A nanobody against a helix and strand of an ATPase

The surface this nanobody covers on its target, an ATPase, consists of a helix lying beside a beta strand, with a loop nearby. It offers aromatic and aliphatic side chains, positively charged arginines and backbone groups available for hydrogen bonding.

Target sequence: MATTTKNRFYDYVQENLNKYVEVHSYFSSCPLYGEIIEADSLSITLCSRYIDESNPTLNETYTLYLPLSSIISIRTL

Starting nanobody: QWQLVESGGGLVQAGGSLRLSCTASGFTVSDNIMAWYRQTAGNEREWVAFITSDGRTDYAKSVKGRFTISRDNAKNTVYLQMNSLKPEDTAVYYCATSEDDVLFDDEDLYWGQGTPVTVSS

Modelled complex:
């Protein structure tokens, strides 16, 4: 099993820690959104929040773990 | 060092076709994600299509079924075949890549100079 570290990706995620991003991943047919709260050479962790302005009791926080190899695109919002 | 040169843009009537080319130098197109973006005046660049190093492709919803991205590794060139063109497709088309098989923010991508496409009704 080979571990691959992309040349620019690690630097990008370190530079943009705690920023909200849009990610397209092979694991999801929909874009993924969240704040980069943690990253290493193999993955990132996004913290996503669902906010229901009409009913705040429905607010939720999700943690998403994304392997580097699953990521197609990532950009800050 | 890394350069991308787009060509093939022009004026075409609605319903027509154009094929855009993006020739790379300084790297091999089959080693990197390659993408097409487009930009209209006053707006940010919009992603259109990509092809990954292992050949996976995808398209923006507005062009899916009409546009096809492909590559010719012998010529180190990526193509965008645009069929059934609409006036809404009028834009400057840019080829883009990154050092990884991942598309980043615009400032982290390598860009060509762009090739203008005008679709008249």
């Amino acid at each position: 099993m080979a571990t691959t570290t992309k040349n620019r990706f690690y630097d990008y995620v370190q530079e943009n820690l705690n920023k909200y991003v849009e990610v397209h991943s092979y694991f999801s047919s929909c874009p993924l959104y969240g704040e980069i709260i943690e990253a290493d050479s193999l993955s990132i962790t996004l913290c996503s929040r669902y906010i229901d302005e009409s009913n705040p009791t429905l607010n939720e926080t999700y943690t998403l773990y994304l392997p580097l190899s699953s990521i197609i695109s990532i950009r800050t919002l | 060092q890394w350069q991308l040169v787009e060509s093939g843009g022009g004026l075409v009537q609605a319903g027509g076709s154009l094929r855009l080319s993006c020739t790379a130098s300084g790297f091999t197109v089959s080693d990197n994600i390659m993408a097409w973006y487009r930009q209209t005046a006053g707006n940010e660049r919009e992603w259109v299509a990509f092809i990954t190093s292992d050949g996976r492709t995808d398209y923006a919803k507005s062009v899916k079924g009409r546009f096809t991205i492909s590559r010719d590794n012998a010529k180190n060139t990526v193509y965008l075949q645009m069929n059934s063109l609409k006036p809404e497709d009028t834009a400057v088309y840019y080829c883009a890549t990154s050092e990884d098989d991942v598309l980043f923010d615009d400032e982290d991508l390598y860009w060509g100079q762009g090739t203008p496409v005008t679709v008249s009704s």

Every structure and binding effect described here is a computational prediction, not a measurement. Residues are numbered sequentially along each chain, without an antibody scheme. The binder's CDR3 loop lies across the helix and strand, while its CDR2 reaches the target's Tyr26 and Ile72. Each step makes one mutation in the baseline, the best design so far.

Step 1 puts glutamate in place of Ile33, a CDR1 residue that grazes the target's Ile72. Computed binding goes down sharply. The variant cannot be placed reliably on the target, but a charge is probably unwelcome beside this nonpolar side chain.

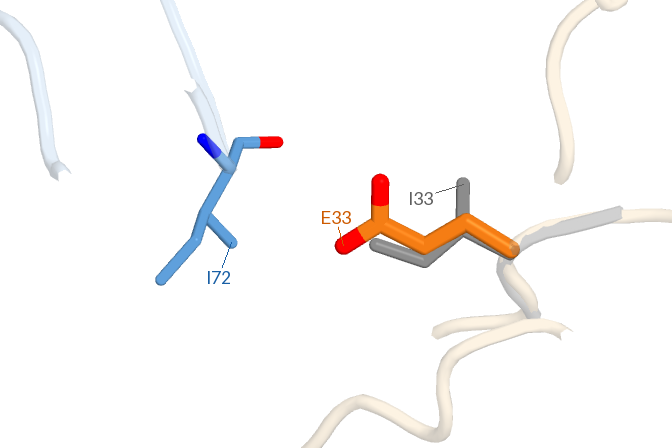
Glutamate (orange) in place of Ile33 (gray), laid onto the earlier pose, with the target's Ile72 (blue). In every panel, a dashed line is a polar contact in that particular model; the text counts only contacts that most of the models share.

Step 2 tries leucine in place of Phe50, whose ring rests against the target's Ile72. The variant is predicted to bind worse, and its position on the target is uncertain. Leucine is also hydrophobic, so the size or flatness of the ring seems to matter.

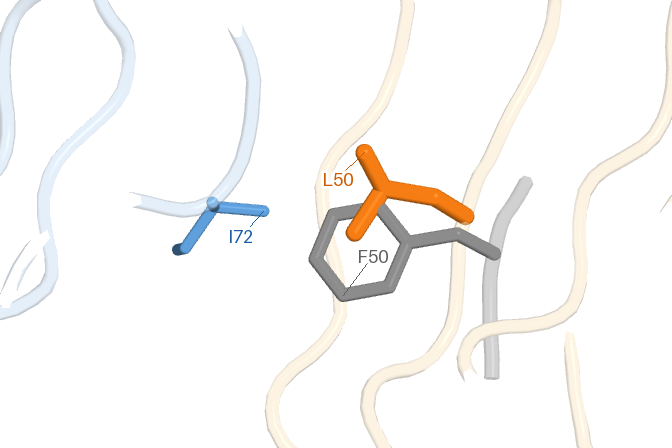
Leucine in place of Phe50, with the target's Ile72.

In step 3, CDR3 takes tryptophan in place of Val102, which touches the target's Phe9, Ile71 and Ser73. The mutation is predicted to be harmless but no help, and is not kept. Tryptophan meets the target's Phe9 and Leu68, and the binder shifts, gaining contact with the target's His24 while losing hydrogen bonds to its helix. These changes may cancel.

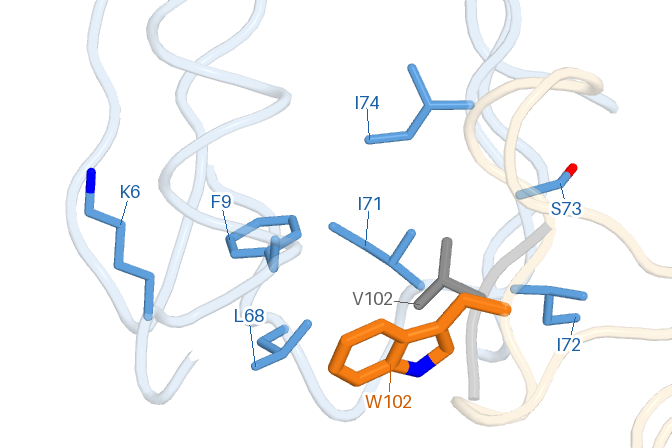
Tryptophan in place of Val102, with target residues including Phe9, Leu68, Ile71 and Ser73.

Step 4 sets isoleucine in place of Val102, amid the same neighbors. Computed binding stays about level, so valine remains. Isoleucine preserves valine's contacts and also reaches the target's Leu68, which suggests there is spare room here but little reward for filling it.

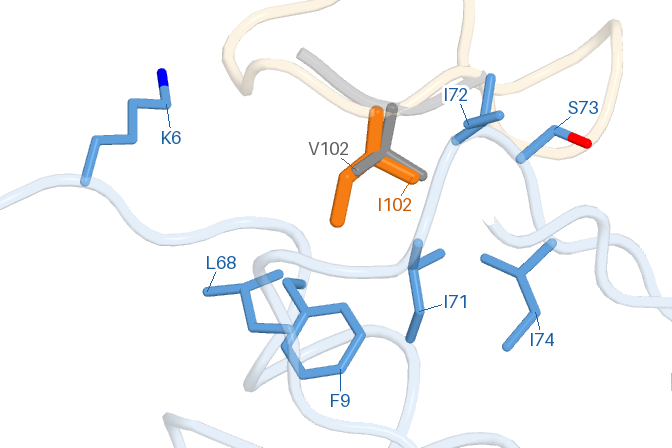
Isoleucine in place of Val102, with target residues including Phe9, Leu68, Ile71 and Ser73.

Step 5 puts glutamate in place of Val102, again beside the target's Phe9 and Ile71. By the model, this variant is far less likely to bind. No dependable structure emerges, but since two larger hydrophobic residues are tolerated, the cost of burying a charge is the likely cause.

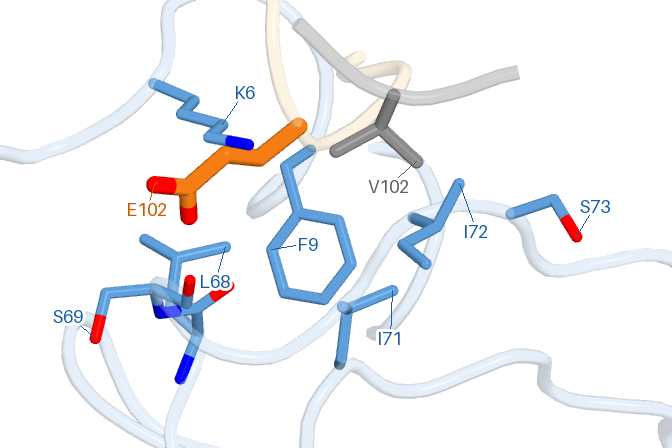
Glutamate in place of Val102, laid onto the earlier pose, with target residues including Phe9, Ile71 and Ser73.

Step 6 introduces aspartate in place of Phe50, the ring against the target's Ile72. The mutation is predicted to be very harmful, and the model settles on no clear arrangement. Aspartate presumably both removes the ring's packing and brings a charge to a nonpolar spot.

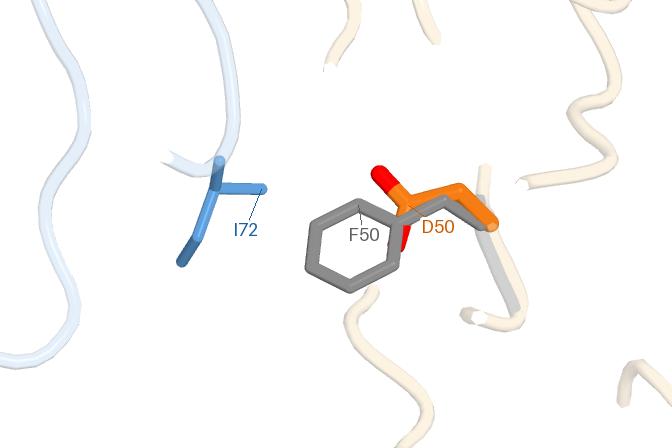
Aspartate in place of Phe50, laid onto the earlier pose, with the target's Ile72.

Step 7 puts tyrosine in place of Phe104, which sits among the target's Arg8, Phe9 and Tyr12 on the helix and Ile74 on the strand. Computed binding goes up greatly, and this design becomes the baseline. The ring keeps the same neighbors. Elsewhere, the binder's Trp47 and Phe50 reach the target's His24 and its Thr52 meets the target's Ile72, while CDR3 gives up some contact. The added hydroxyl may offer a polar interaction while preserving the aromatic fit, though these contacts do not explain so large a gain.

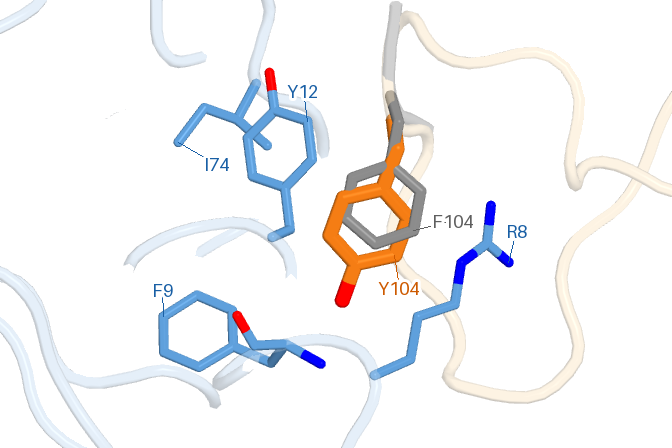
Tyrosine in place of Phe104, with the target's Arg8, Phe9, Tyr12 and Ile74.

Step 8 tries glutamate in place of Leu109, which only brushes the target's Arg8. The variant is predicted to bind much worse, even though the glutamate forms a salt bridge with that arginine. The contacts leave this unexplained; perhaps leucine helps support the shape of CDR3.

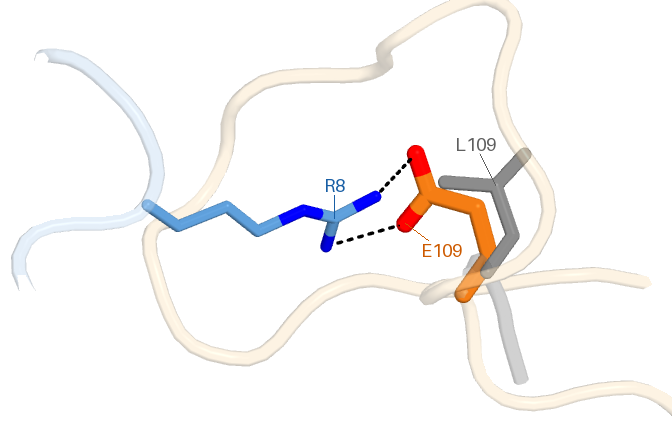
Glutamate in place of Leu109, with the target's Arg8.

In step 9, the binder takes serine in place of Asp101, a residue at the fringe of the target's Ile71 and Ile72. Computed binding hardly moves, and the baseline stands. Serine is just as peripheral, although the binder's Val102 gains contact with the strand. The side chain at 101 apparently contributes little.

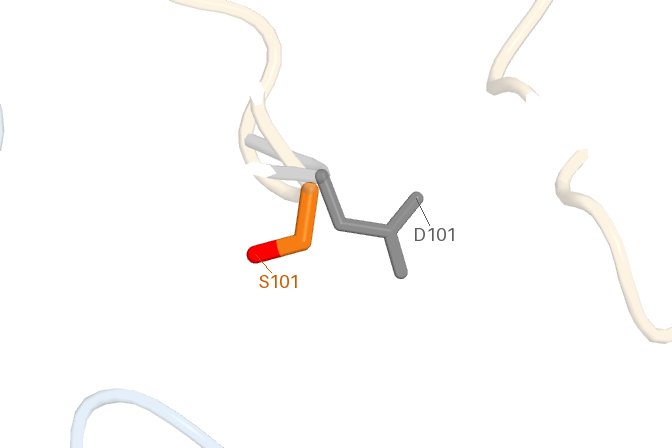
Serine in place of Asp101, with no target residue close enough to be drawn.

Step 10 sets glycine in place of Asp108, which in this baseline makes only glancing contact with the target's Arg8. The mutation is predicted to be harmless, without being a gain, and is left behind. Glycine likewise skims Arg8, and the backbone of the binder's Glu107 now hydrogen-bonds to the arginine, possibly offsetting the lost charge.

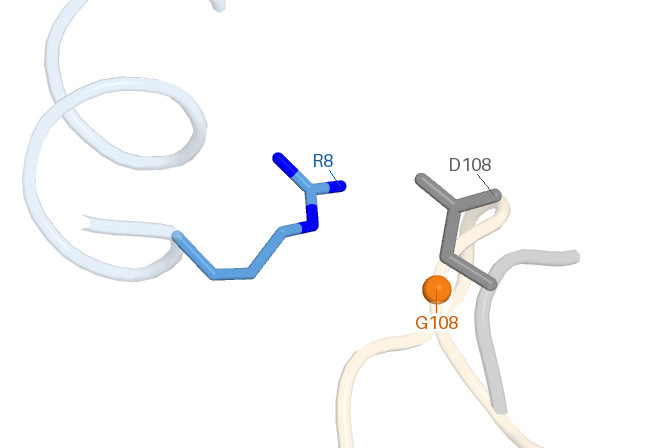
Glycine in place of Asp108, with the target's Arg8.

Step 11 puts methionine in place of Asp105, which hydrogen-bonds to the target's Tyr12, Thr76 and strand backbone and lies against Tyr12 and Arg75. By the model, the variant is less likely to bind. Methionine retains only the packing against Tyr12, so the lost hydrogen bonds probably account for the decline.

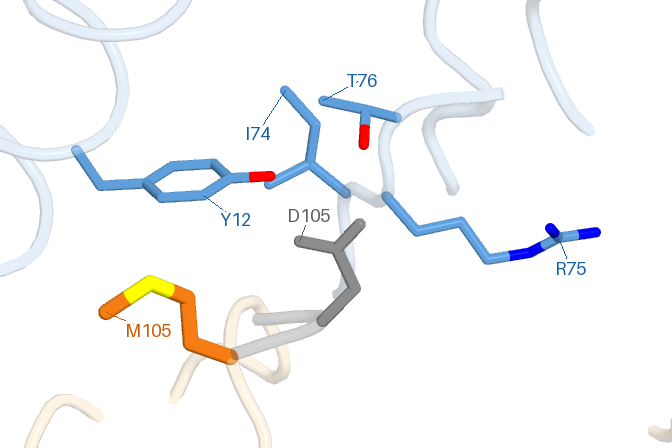
Methionine in place of Asp105, with the target's Tyr12, Ile74, Arg75 and Thr76.

Step 12 introduces isoleucine in place of Arg56 in CDR2. The arginine leans on the target's Tyr26 and Ile72 and hydrogen-bonds to the backbone of its Ser25 and Ser28. Computed binding goes down. Isoleucine touches only Tyr26, and its shorter reach and lack of side-chain hydrogen-bond donors are the likely reasons.

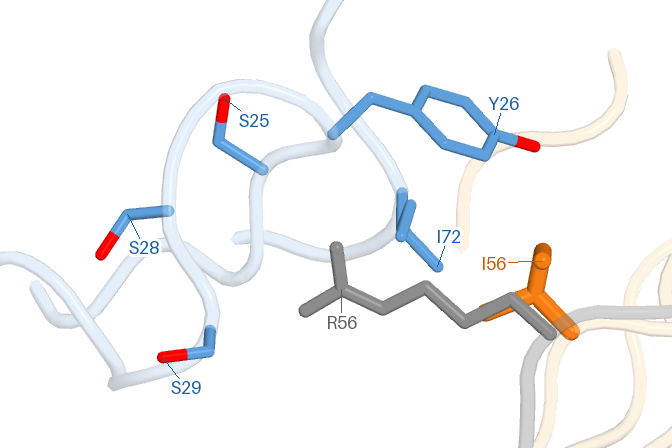
Isoleucine in place of Arg56, with the target's Ser25, Tyr26, Ser28, Ser29 and Ile72.

Step 13 tries proline in place of Tyr104, the ring among the target's Arg8, Phe9, Tyr12 and Ile74. The mutation is predicted to be severely harmful. Proline touches only Arg8, and the binder's Leu103 and Asp105 lose hydrogen bonds to Ile74 and Tyr12, respectively. Proline probably both leaves the aromatic site unfilled and distorts the adjoining backbone.

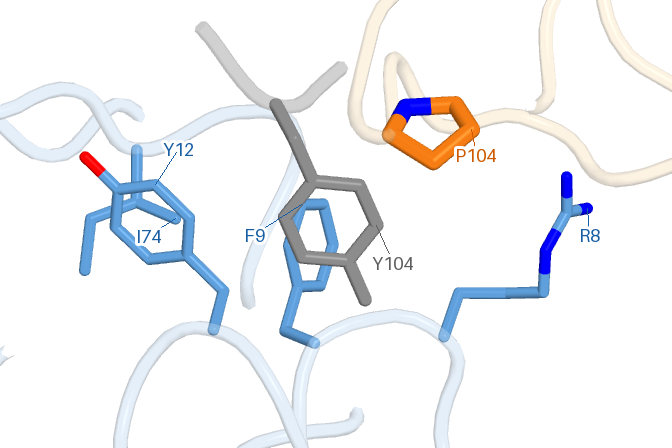
Proline in place of Tyr104, with the target's Arg8, Phe9, Tyr12 and Ile74.

Step 14 puts tyrosine in place of Leu103, which rests against the target's Ser73 and pairs, backbone to backbone, with its Ile72 and Ile74. Computed binding falls steeply, leaving no trustworthy picture of the complex. A bulky ring may not fit where the two backbones must lie so close.

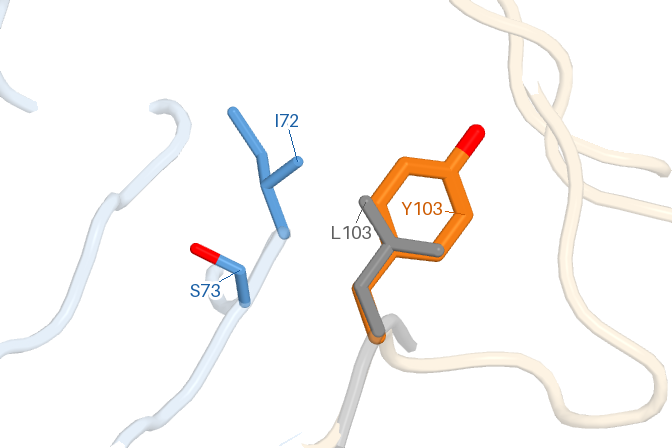
Tyrosine in place of Leu103, with the target's Ile72 and Ser73.

In step 15, CDR2 takes asparagine in place of Thr52, which touches the target's Tyr26 and Ile72. The mutation is predicted to be helpful and joins Tyr104 in the baseline. Asparagine hydrogen-bonds to Tyr26, and the binder's Phe50 now meets that ring too, while contacts with the target's His24 and Ser25 are lost. A better fit around Tyr26 plausibly outweighs those losses.

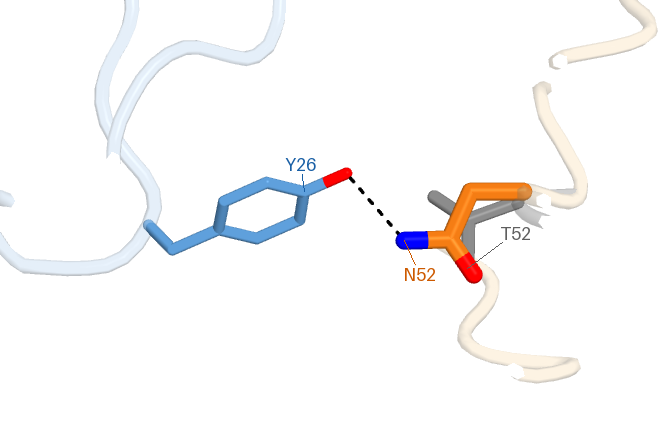
Asparagine in place of Thr52, with the old binder laid onto the new pose beside the target's Tyr26.

Step 16 sets tryptophan in place of Leu103, the residue paired with the target's strand beside Ser73. The variant is predicted to bind far worse and cannot be positioned with confidence. As with tyrosine, crowding of the backbone pairing is a reasonable guess.

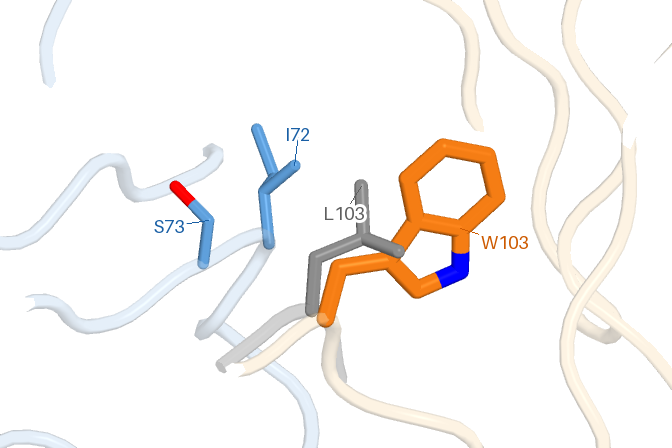
Tryptophan in place of Leu103, with the target's Ile72 and Ser73.

The best design carries tyrosine in place of Phe104 and asparagine in place of Thr52, and is predicted to bind far better than the starting nanobody. In its confidently modelled interface, the binder's Tyr104 also hydrogen-bonds to the backbone of the target's Phe9, which may help explain the advantage of tyrosine.

Final nanobody: QWQLVESGGGLVQAGGSLRLSCTASGFTVSDNIMAWYRQTAGNEREWVAFINSDGRTDYAKSVKGRFTISRDNAKNTVYLQMNSLKPEDTAVYYCATSEDDVLYDDEDLYWGQGTPVTVSS

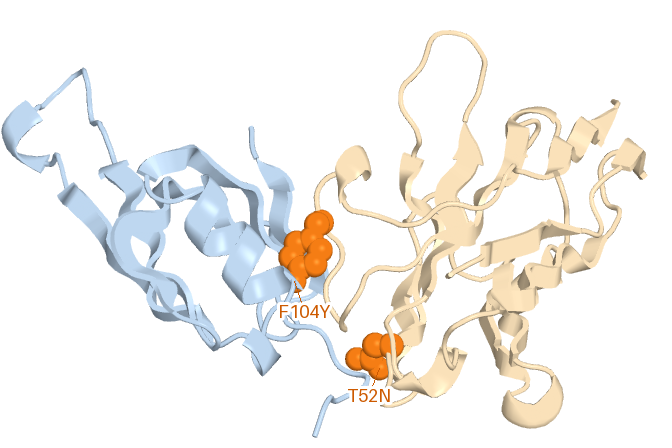
The whole final complex, with the target pale blue, the binder pale orange and the side chains that differ from the start as orange spheres.

Against this target, the predictions favor a CDR3 that pairs with the strand and holds an aromatic ring against the helix. Binder positions 103 to 105 form the core: leucine at 103, tyrosine at 104, and aspartate at 105 to hydrogen-bond with the target's Tyr12 and Thr76. Around the target's Tyr26 and Ile72, they favor a CDR2 with phenylalanine at 50, a hydrogen-bonding asparagine at 52 and a long, polar arginine at 56. Position 102 accepts hydrophobic side chains of several sizes, while 101 tolerates serine and 108 glycine.

The predictions disfavor negative charge at the binder's hydrophobic positions 33, 50, 102 and 109, even where a salt bridge can form. They also weigh against large rings at 103, proline at 104, and nonpolar replacements for the hydrogen-bonding residues at 56 and 105.